The target was a TIGR00730 family Rossmann fold protein from Eubacterium sp. The binder, a nanobody, met it along a strand flanked by helices and loops.

Target sequence: MAFACVFCSASKSIDKGYIYEAEKVGEILSEYGYDLVYGGDKVGLMGAISQSMKKNNSKIVGVCVKDMYYEEKYNENCDEIVICDGLSERKQCMKKMADLFLVLPGGIGTLDELIEVISEKKLGYMKQTIIIYDSKGIYDEFFFGIENLIKEKFIKSDIRTLWYRVSDLKSLINMLDREKMKQV

Starting nanobody: QVQLQESGGGLVQAGGSLRLSCAASGGIFSRNPMGWFRQAPGKEREFVAASGKIVDLPYYADSVRGRFTISRDNAKNTVYLEMNSLKPEDTAVYYCAALKHLYEGSTDPEDVDFWGQGTQVTVSS

Modelled complex:
Amino acid sequence: MAFACVFCSASKSIDKGYIYEAEKVGEILSEYGYDLVYGGDKVGLMGAISQSMKKNNSKIVGVCVKDMYYEEKYNENCDEIVICDGLSERKQCMKKMADLFLVLPGGIGTLDELIEVISEKKLGYMKQTIIIYDSKGIYDEFFFGIENLIKEKFIKSDIRTLWYRVSDLKSLINMLDREKMKQV
Amino acid sequence: QVQLQESGGGLVQAGGSLRLSCAASGGIFSRNPMGWFRQAPGKEREFVAASGKIVDLPYYADSVRGRFTISRDNAKNTVYLEMNSLKPEDTAVYYCAALKHLYEGSTDPEDVDFWGQGTQVTVSS
């Protein structure tokens, strides 16, 4: 059984187009046999992907901080919930379970998680594939910032090999096909 | 009817090993993460180890990490605590527990849904 660790937004006020894409991404992950480990929220993209994958018979593991539990913001429909003292512990739990990282649109917490897994992969602490799904270009300026750091030689250009940005469902499917072939 | 039944306790010399078992009934095993607590004479009940129902990521108290191993047998609805390199300080009544949720690090007794009856472990010097 393989886990996809998904980093994404729990914001309620985002465009429905992002919601529909998260639902479709969830369907595809379930079709490829992934279970879910994610931030445990029941709203936004977190809600969309977890509900989609559960509907498609994936096991859903939510990883929550204590504040989220006390505020009853966690997704009670998860098959299992892990409660952590803080954000560092939550990220560690999620990373330890992951066979694949998938990043959907999100804010500063999502970028924190993305940069952490990139940094650990750069240092050789992990080997998992990192896929960034961004059909609407919401991360374009962030990656232009990374390119400037490469230009100014604060980052070596081989960092680009550590992740895969995909902009549509066909490209995501192609990446998952490649990931499945590595298991041979 | 919800039941947790521990077995495998006893007397052992320091440096020895014991394996505790806890059989769960009433659907607990499929619904709850499972764990072990212990209570030494004159002390409060304290967390020992926990394992999730689908999360293969066990958690241990610092005092037992590296010496104790928690495991699950889903076919037998049984959780185990393998205790190695036992010390006199490990002497306690050990309780099987069904947890509300899996907690990273340790679990407070208040977050236990069901307790077993306990089994005595005595480690002689």

Every structure here, and every gain, loss or lack of change, was a computational estimate rather than a measurement. Residues are numbered sequentially along each chain, not by an antibody scheme.

Initially, CDR2 lay against the target's Val61, Asp79, Glu80 and Met97, while CDR3 paired backbone to backbone with its Ile81 and Ile83. Each round edited the baseline, the best nanobody so far.

## Round 1: CDR3

Glu104Thr made the modelled interaction stronger and entered the baseline. The glutamate had touched the target's Glu89 and sat near its Asp85. Threonine gave up the Glu89 contact but kept the backbone hydrogen bond to Ile83 and the packing against Cys84. Relief of charge repulsion probably explained the gain.

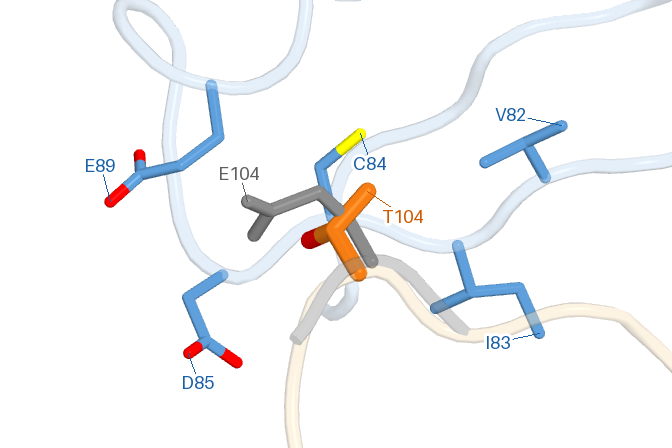
Glu104Thr near the target's Ile83, Cys84, Asp85 and Glu89, with the old side chain gray, the new one orange and target residues blue. Here and below, any dashes link polar atoms that lie close in one sampled model; the discussion ignores those that don't recur across predictions.

## Round 2: CDR2 and CDR3

Leu57Arg + Leu102Asn was predicted to be strongly deleterious. Arg57 stayed against the target's Lys96 and bonded to its backbone, while Asn102 kept the strand pairing and added a hydrogen bond to the target's Glu80. The new bonds may not have repaid the cost of shielding polar groups from water, but neither edit was tested alone.

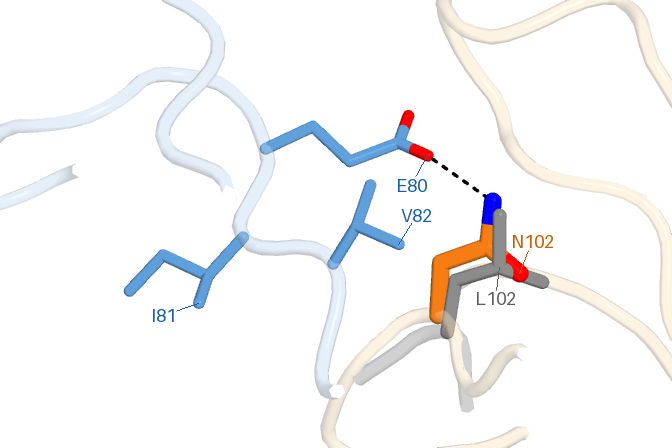
Leu102Asn beside the target's Glu80, Ile81 and Val82.

## Round 3: CDR2

With Val55Phe, the modelled interaction became weaker. Valine had nestled among the target's Val61, Glu80, Val82 and Met97, its backbone bonded to Glu80. Phenylalanine reached the target's Phe3 but kept only Met97 of the old partners, suggesting a poor fit for the ring.

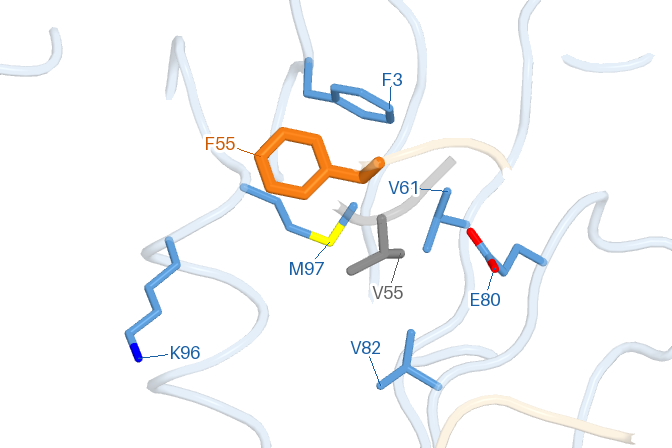
Val55Phe among the target's Phe3, Val61, Glu80, Val82 and Met97.

## Round 4: CDR3

Gly105Ser was predicted to be neutral and was not retained. Glycine had only grazed the target's Asp85, whereas serine hydrogen-bonded to it, perhaps merely replacing a bond to water.

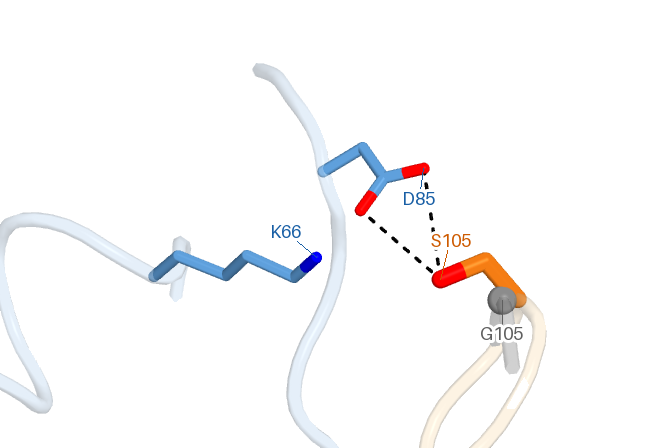
Gly105Ser with the target's Lys66 and Asp85.

## Round 5: CDR2

Gly52Arg left the modelled interaction much weaker. Glycine had brushed the target's Glu80, and with arginine the nanobody could not be placed reliably. Despite its complementary charge, the long side chain probably lacked room.

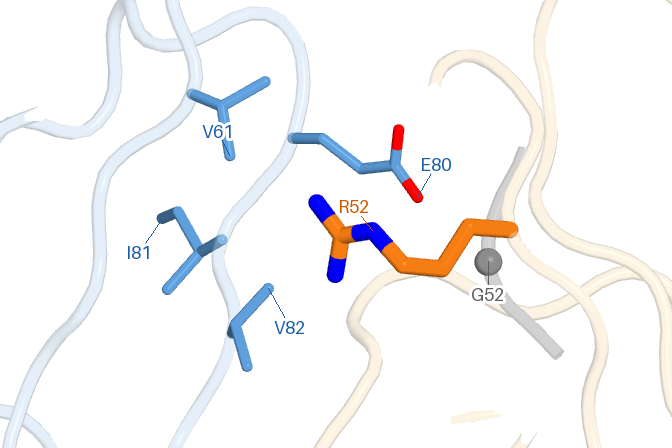
Gly52Arg near the target's Val61, Glu80, Ile81 and Val82.

## Round 6: CDR2

The prediction for Val55Pro was strongly deleterious. Like phenylalanine, proline touched the target's Phe3 and Met97 but lost Val61, Val82 and the backbone bond to Glu80, which its nitrogen could not donate. The binder's Ile54 also lost packing against Glu80, suggesting a wider disturbance of the loop.

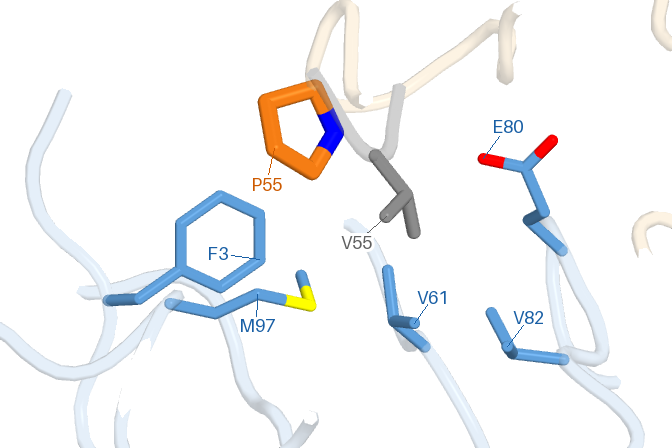
Val55Pro among the target's Phe3, Val61, Glu80, Val82 and Met97.

## Round 7: CDR3

Tyr103Phe left the modelled interaction essentially unchanged, and tyrosine stayed. Both rings rested on the target's Ile83, so the hydroxyl appeared dispensable.

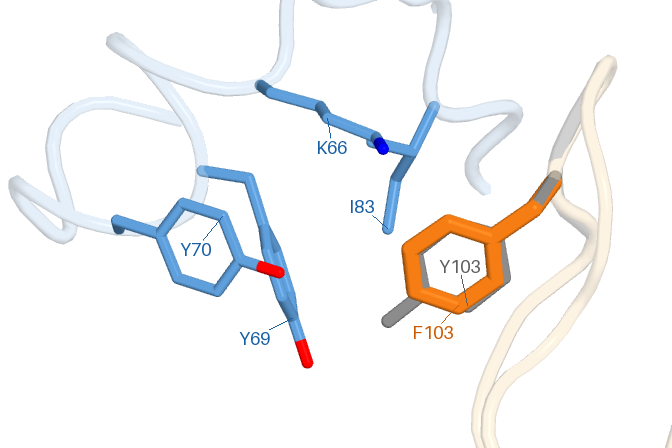
Tyr103Phe near the target's Lys66, Tyr69, Tyr70 and Ile83.

## Round 8: CDR3

His101Ser was predicted to be deleterious. Histidine had lain against the target's Tyr69, Ile81 and Ile83. Serine hydrogen-bonded to Tyr69 but retained packing only with Ile83, apparently a poor exchange for the ring, even though the binder's Tyr103 now reached the target's Lys66.

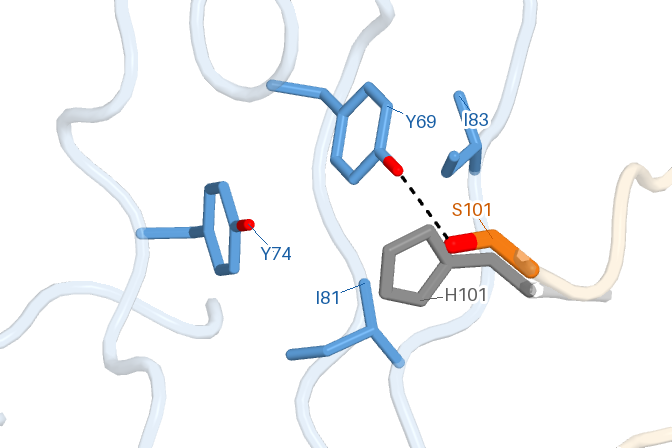
His101Ser with the target's Tyr69, Tyr74, Ile81 and Ile83.

## Round 9: CDR2 and CDR3

Ile54Leu + Tyr103Leu weakened the modelled interaction. Leu54 lost contact with the target's Lys59, and the neighbouring Val55 lost the target's Val61. Leu103 still touched the target's Ile83. Looser CDR2 packing or the missing aromatic ring could each have contributed.

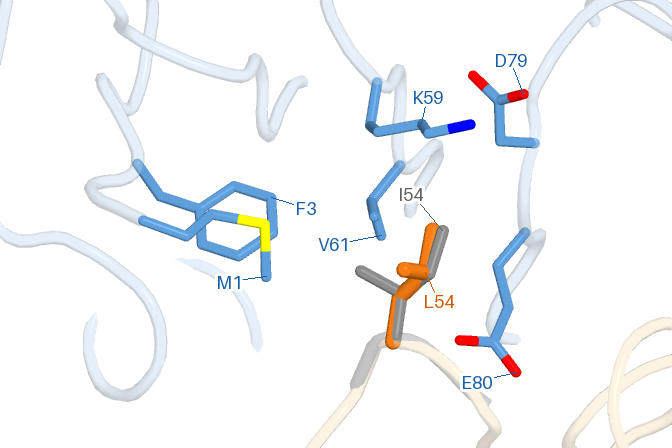
Ile54Leu among the target's Phe3, Lys59, Val61, Asp79 and Glu80.

## Round 10: CDR2 and CDR3

Together, Tyr59Trp + Leu102Phe were predicted to be deleterious. The binder's Tyr59 had skimmed the target's Val82 and Cys93, whereas tryptophan found no lasting partner. Phe102 touched Val82 but lost the backbone bond to the target's Ile81, and the binder's Val55 slipped from Val61. Either larger ring might have strained the fit.

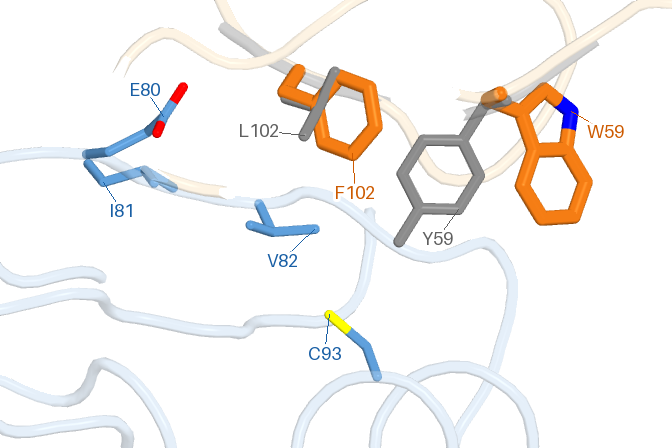
Tyr59Trp + Leu102Phe with the target's Glu80, Ile81, Val82 and Cys93.

## Round 11: CDR1

After Pro33Thr, the modelled interaction was weaker. Threonine turned a marginal contact with the target's Glu80 into a hydrogen bond, but the binder's Val55 lost the target's Val82. Proline's rigidity may have helped position the adjacent loops.

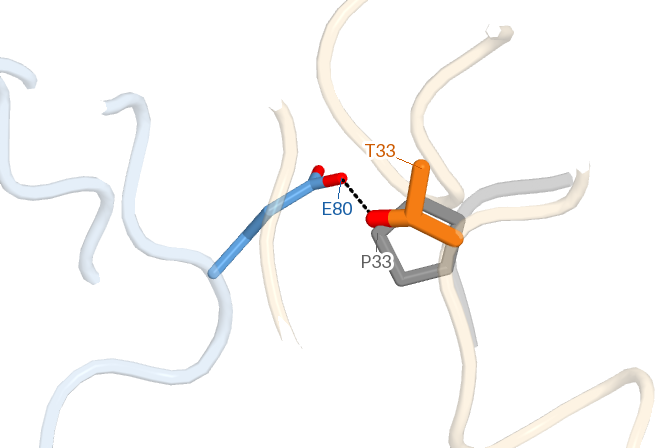
Pro33Thr beside the target's Glu80.

## Round 12: CDR3

Tyr103Trp + Glu110Ser was predicted to be beneficial, and both edits joined the baseline. Tryptophan kept the contact with the target's Ile83 and extended to its Tyr69, while neither residue at binder position 110 engaged the target consistently. Broader aromatic packing was a plausible cause, but removing a negative charge could also have helped.

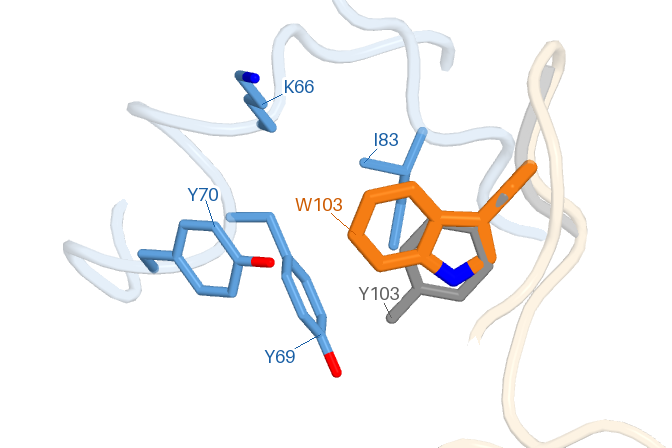
Tyr103Trp near the target's Lys66, Tyr69, Tyr70 and Ile83.

## Round 13: CDR3

His101Glu made the modelled interaction far weaker, and no reliable binding arrangement emerged. Like serine, glutamate removed the ring that had covered the target's Tyr69, Ile81 and Ile83. It also brought a charge, probably unwelcome on that largely nonpolar patch.

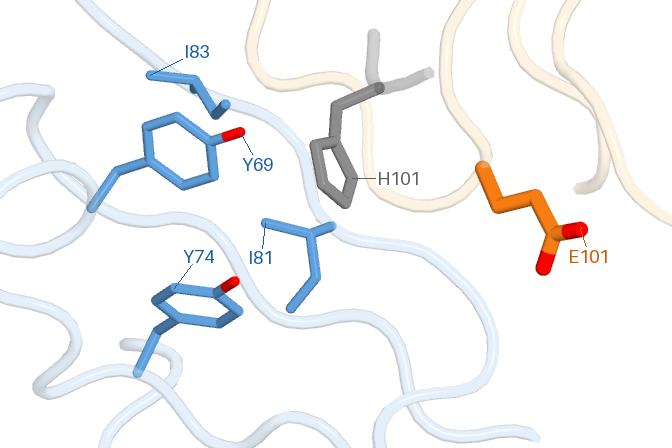
His101Glu, overlaid on the earlier design's pose, with the target's Tyr69, Tyr74, Ile81 and Ile83.

## Round 14: CDR3

A strongly deleterious effect was predicted for Lys100Trp. Neither side chain held a persistent contact with the target, although the binder's Thr104 lost its packing against the target's Cys84. The contacts did little to explain so large a loss.

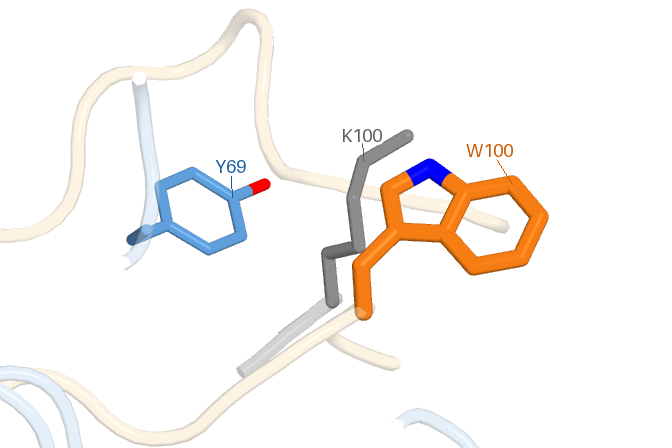
Lys100Trp with the target's Tyr69.

## Round 15: CDR3

With Asp111Glu, the modelled interaction grew stronger, and the edit was kept. Aspartate had lacked a regular partner, whereas glutamate lay against the target's Tyr69 and hydrogen-bonded to it. The extra methylene apparently supplied the reach without altering the charge.

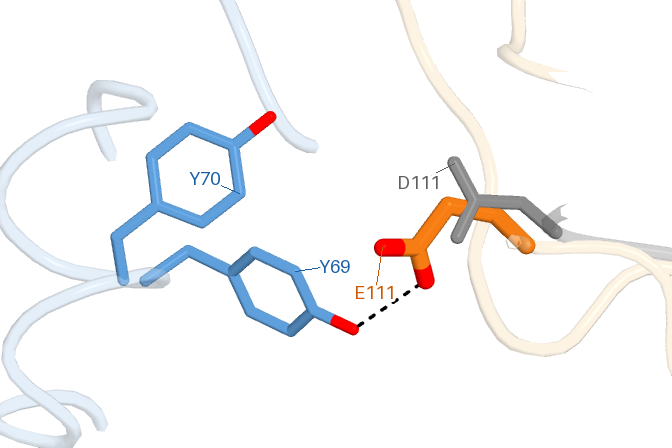
Asp111Glu beside the target's Tyr69 and Tyr70.

## Round 16: CDR2 and CDR3

Gly52Ser + Leu102Lys was predicted to be highly deleterious, leaving the baseline unchanged. Gly52 had sat at the edge of the target's Glu80, and Leu102 had paired with its strand and touched its Val82. The variant had no dependable placement. Crowding at position 52, a charge at 102, or both may have been responsible.

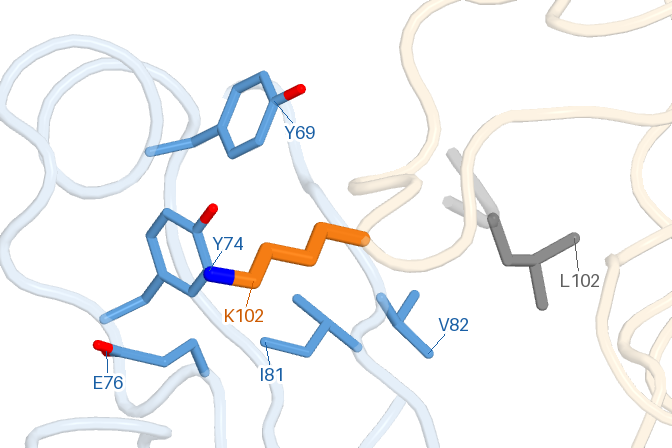
Leu102Lys, overlaid on the earlier design's pose, near the target's Tyr69, Ile81 and Val82.

## The resulting design

The best design carried Tyr103Trp + Glu104Thr + Glu110Ser + Asp111Glu, all in CDR3. Its modelled interaction was much stronger than the starting nanobody's, and its interface was predicted with confidence.

Final nanobody: QVQLQESGGGLVQAGGSLRLSCAASGGIFSRNPMGWFRQAPGKEREFVAASGKIVDLPYYADSVRGRFTISRDNAKNTVYLEMNSLKPEDTAVYYCAALKHLWTGSTDPSEVDFWGQGTQVTVSS

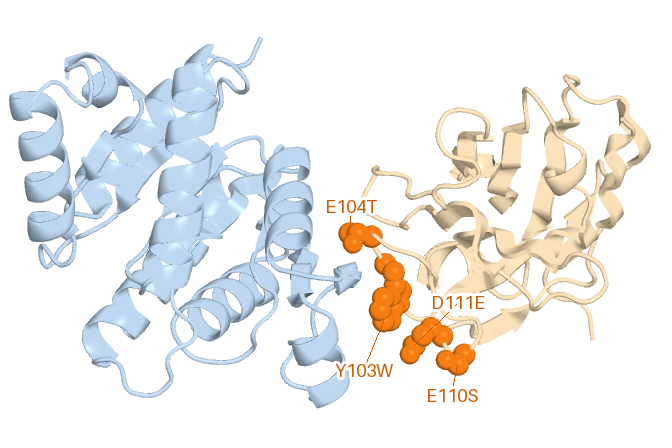
The final complex, with the target pale blue, the binder pale orange and side chains changed from the start as orange spheres.

## What the target wanted

The predictions favored backbone hydrogen bonding along the target's strand, with Lys53, Ile54 and Val55 of the binder meeting Glu80, and its Leu102 and Thr104 pairing with Ile81 and Ile83. Compact, branched hydrophobic side chains suited CDR2, most clearly Val55 against the target's Val61, Val82 and Met97.

In CDR3, the models favored a histidine ring at 101, uncharged threonine at 104 beside the target's acidic residues, and glutamate at 111 to reach its Tyr69. Tryptophan at 103 spanned the target's Tyr69, Tyr70 and Ile83, though its benefit was never separated from that of Ser110.

The predictions argued against replacing the binder's Pro33, Gly52, Val55, Lys100 or His101 with the residues tried. Ile54, Leu57, Tyr59 and Leu102 also seemed best retained, although they were changed only in paired edits. New hydrogen bonds were no guarantee of a predicted gain, particularly when existing packing was lost.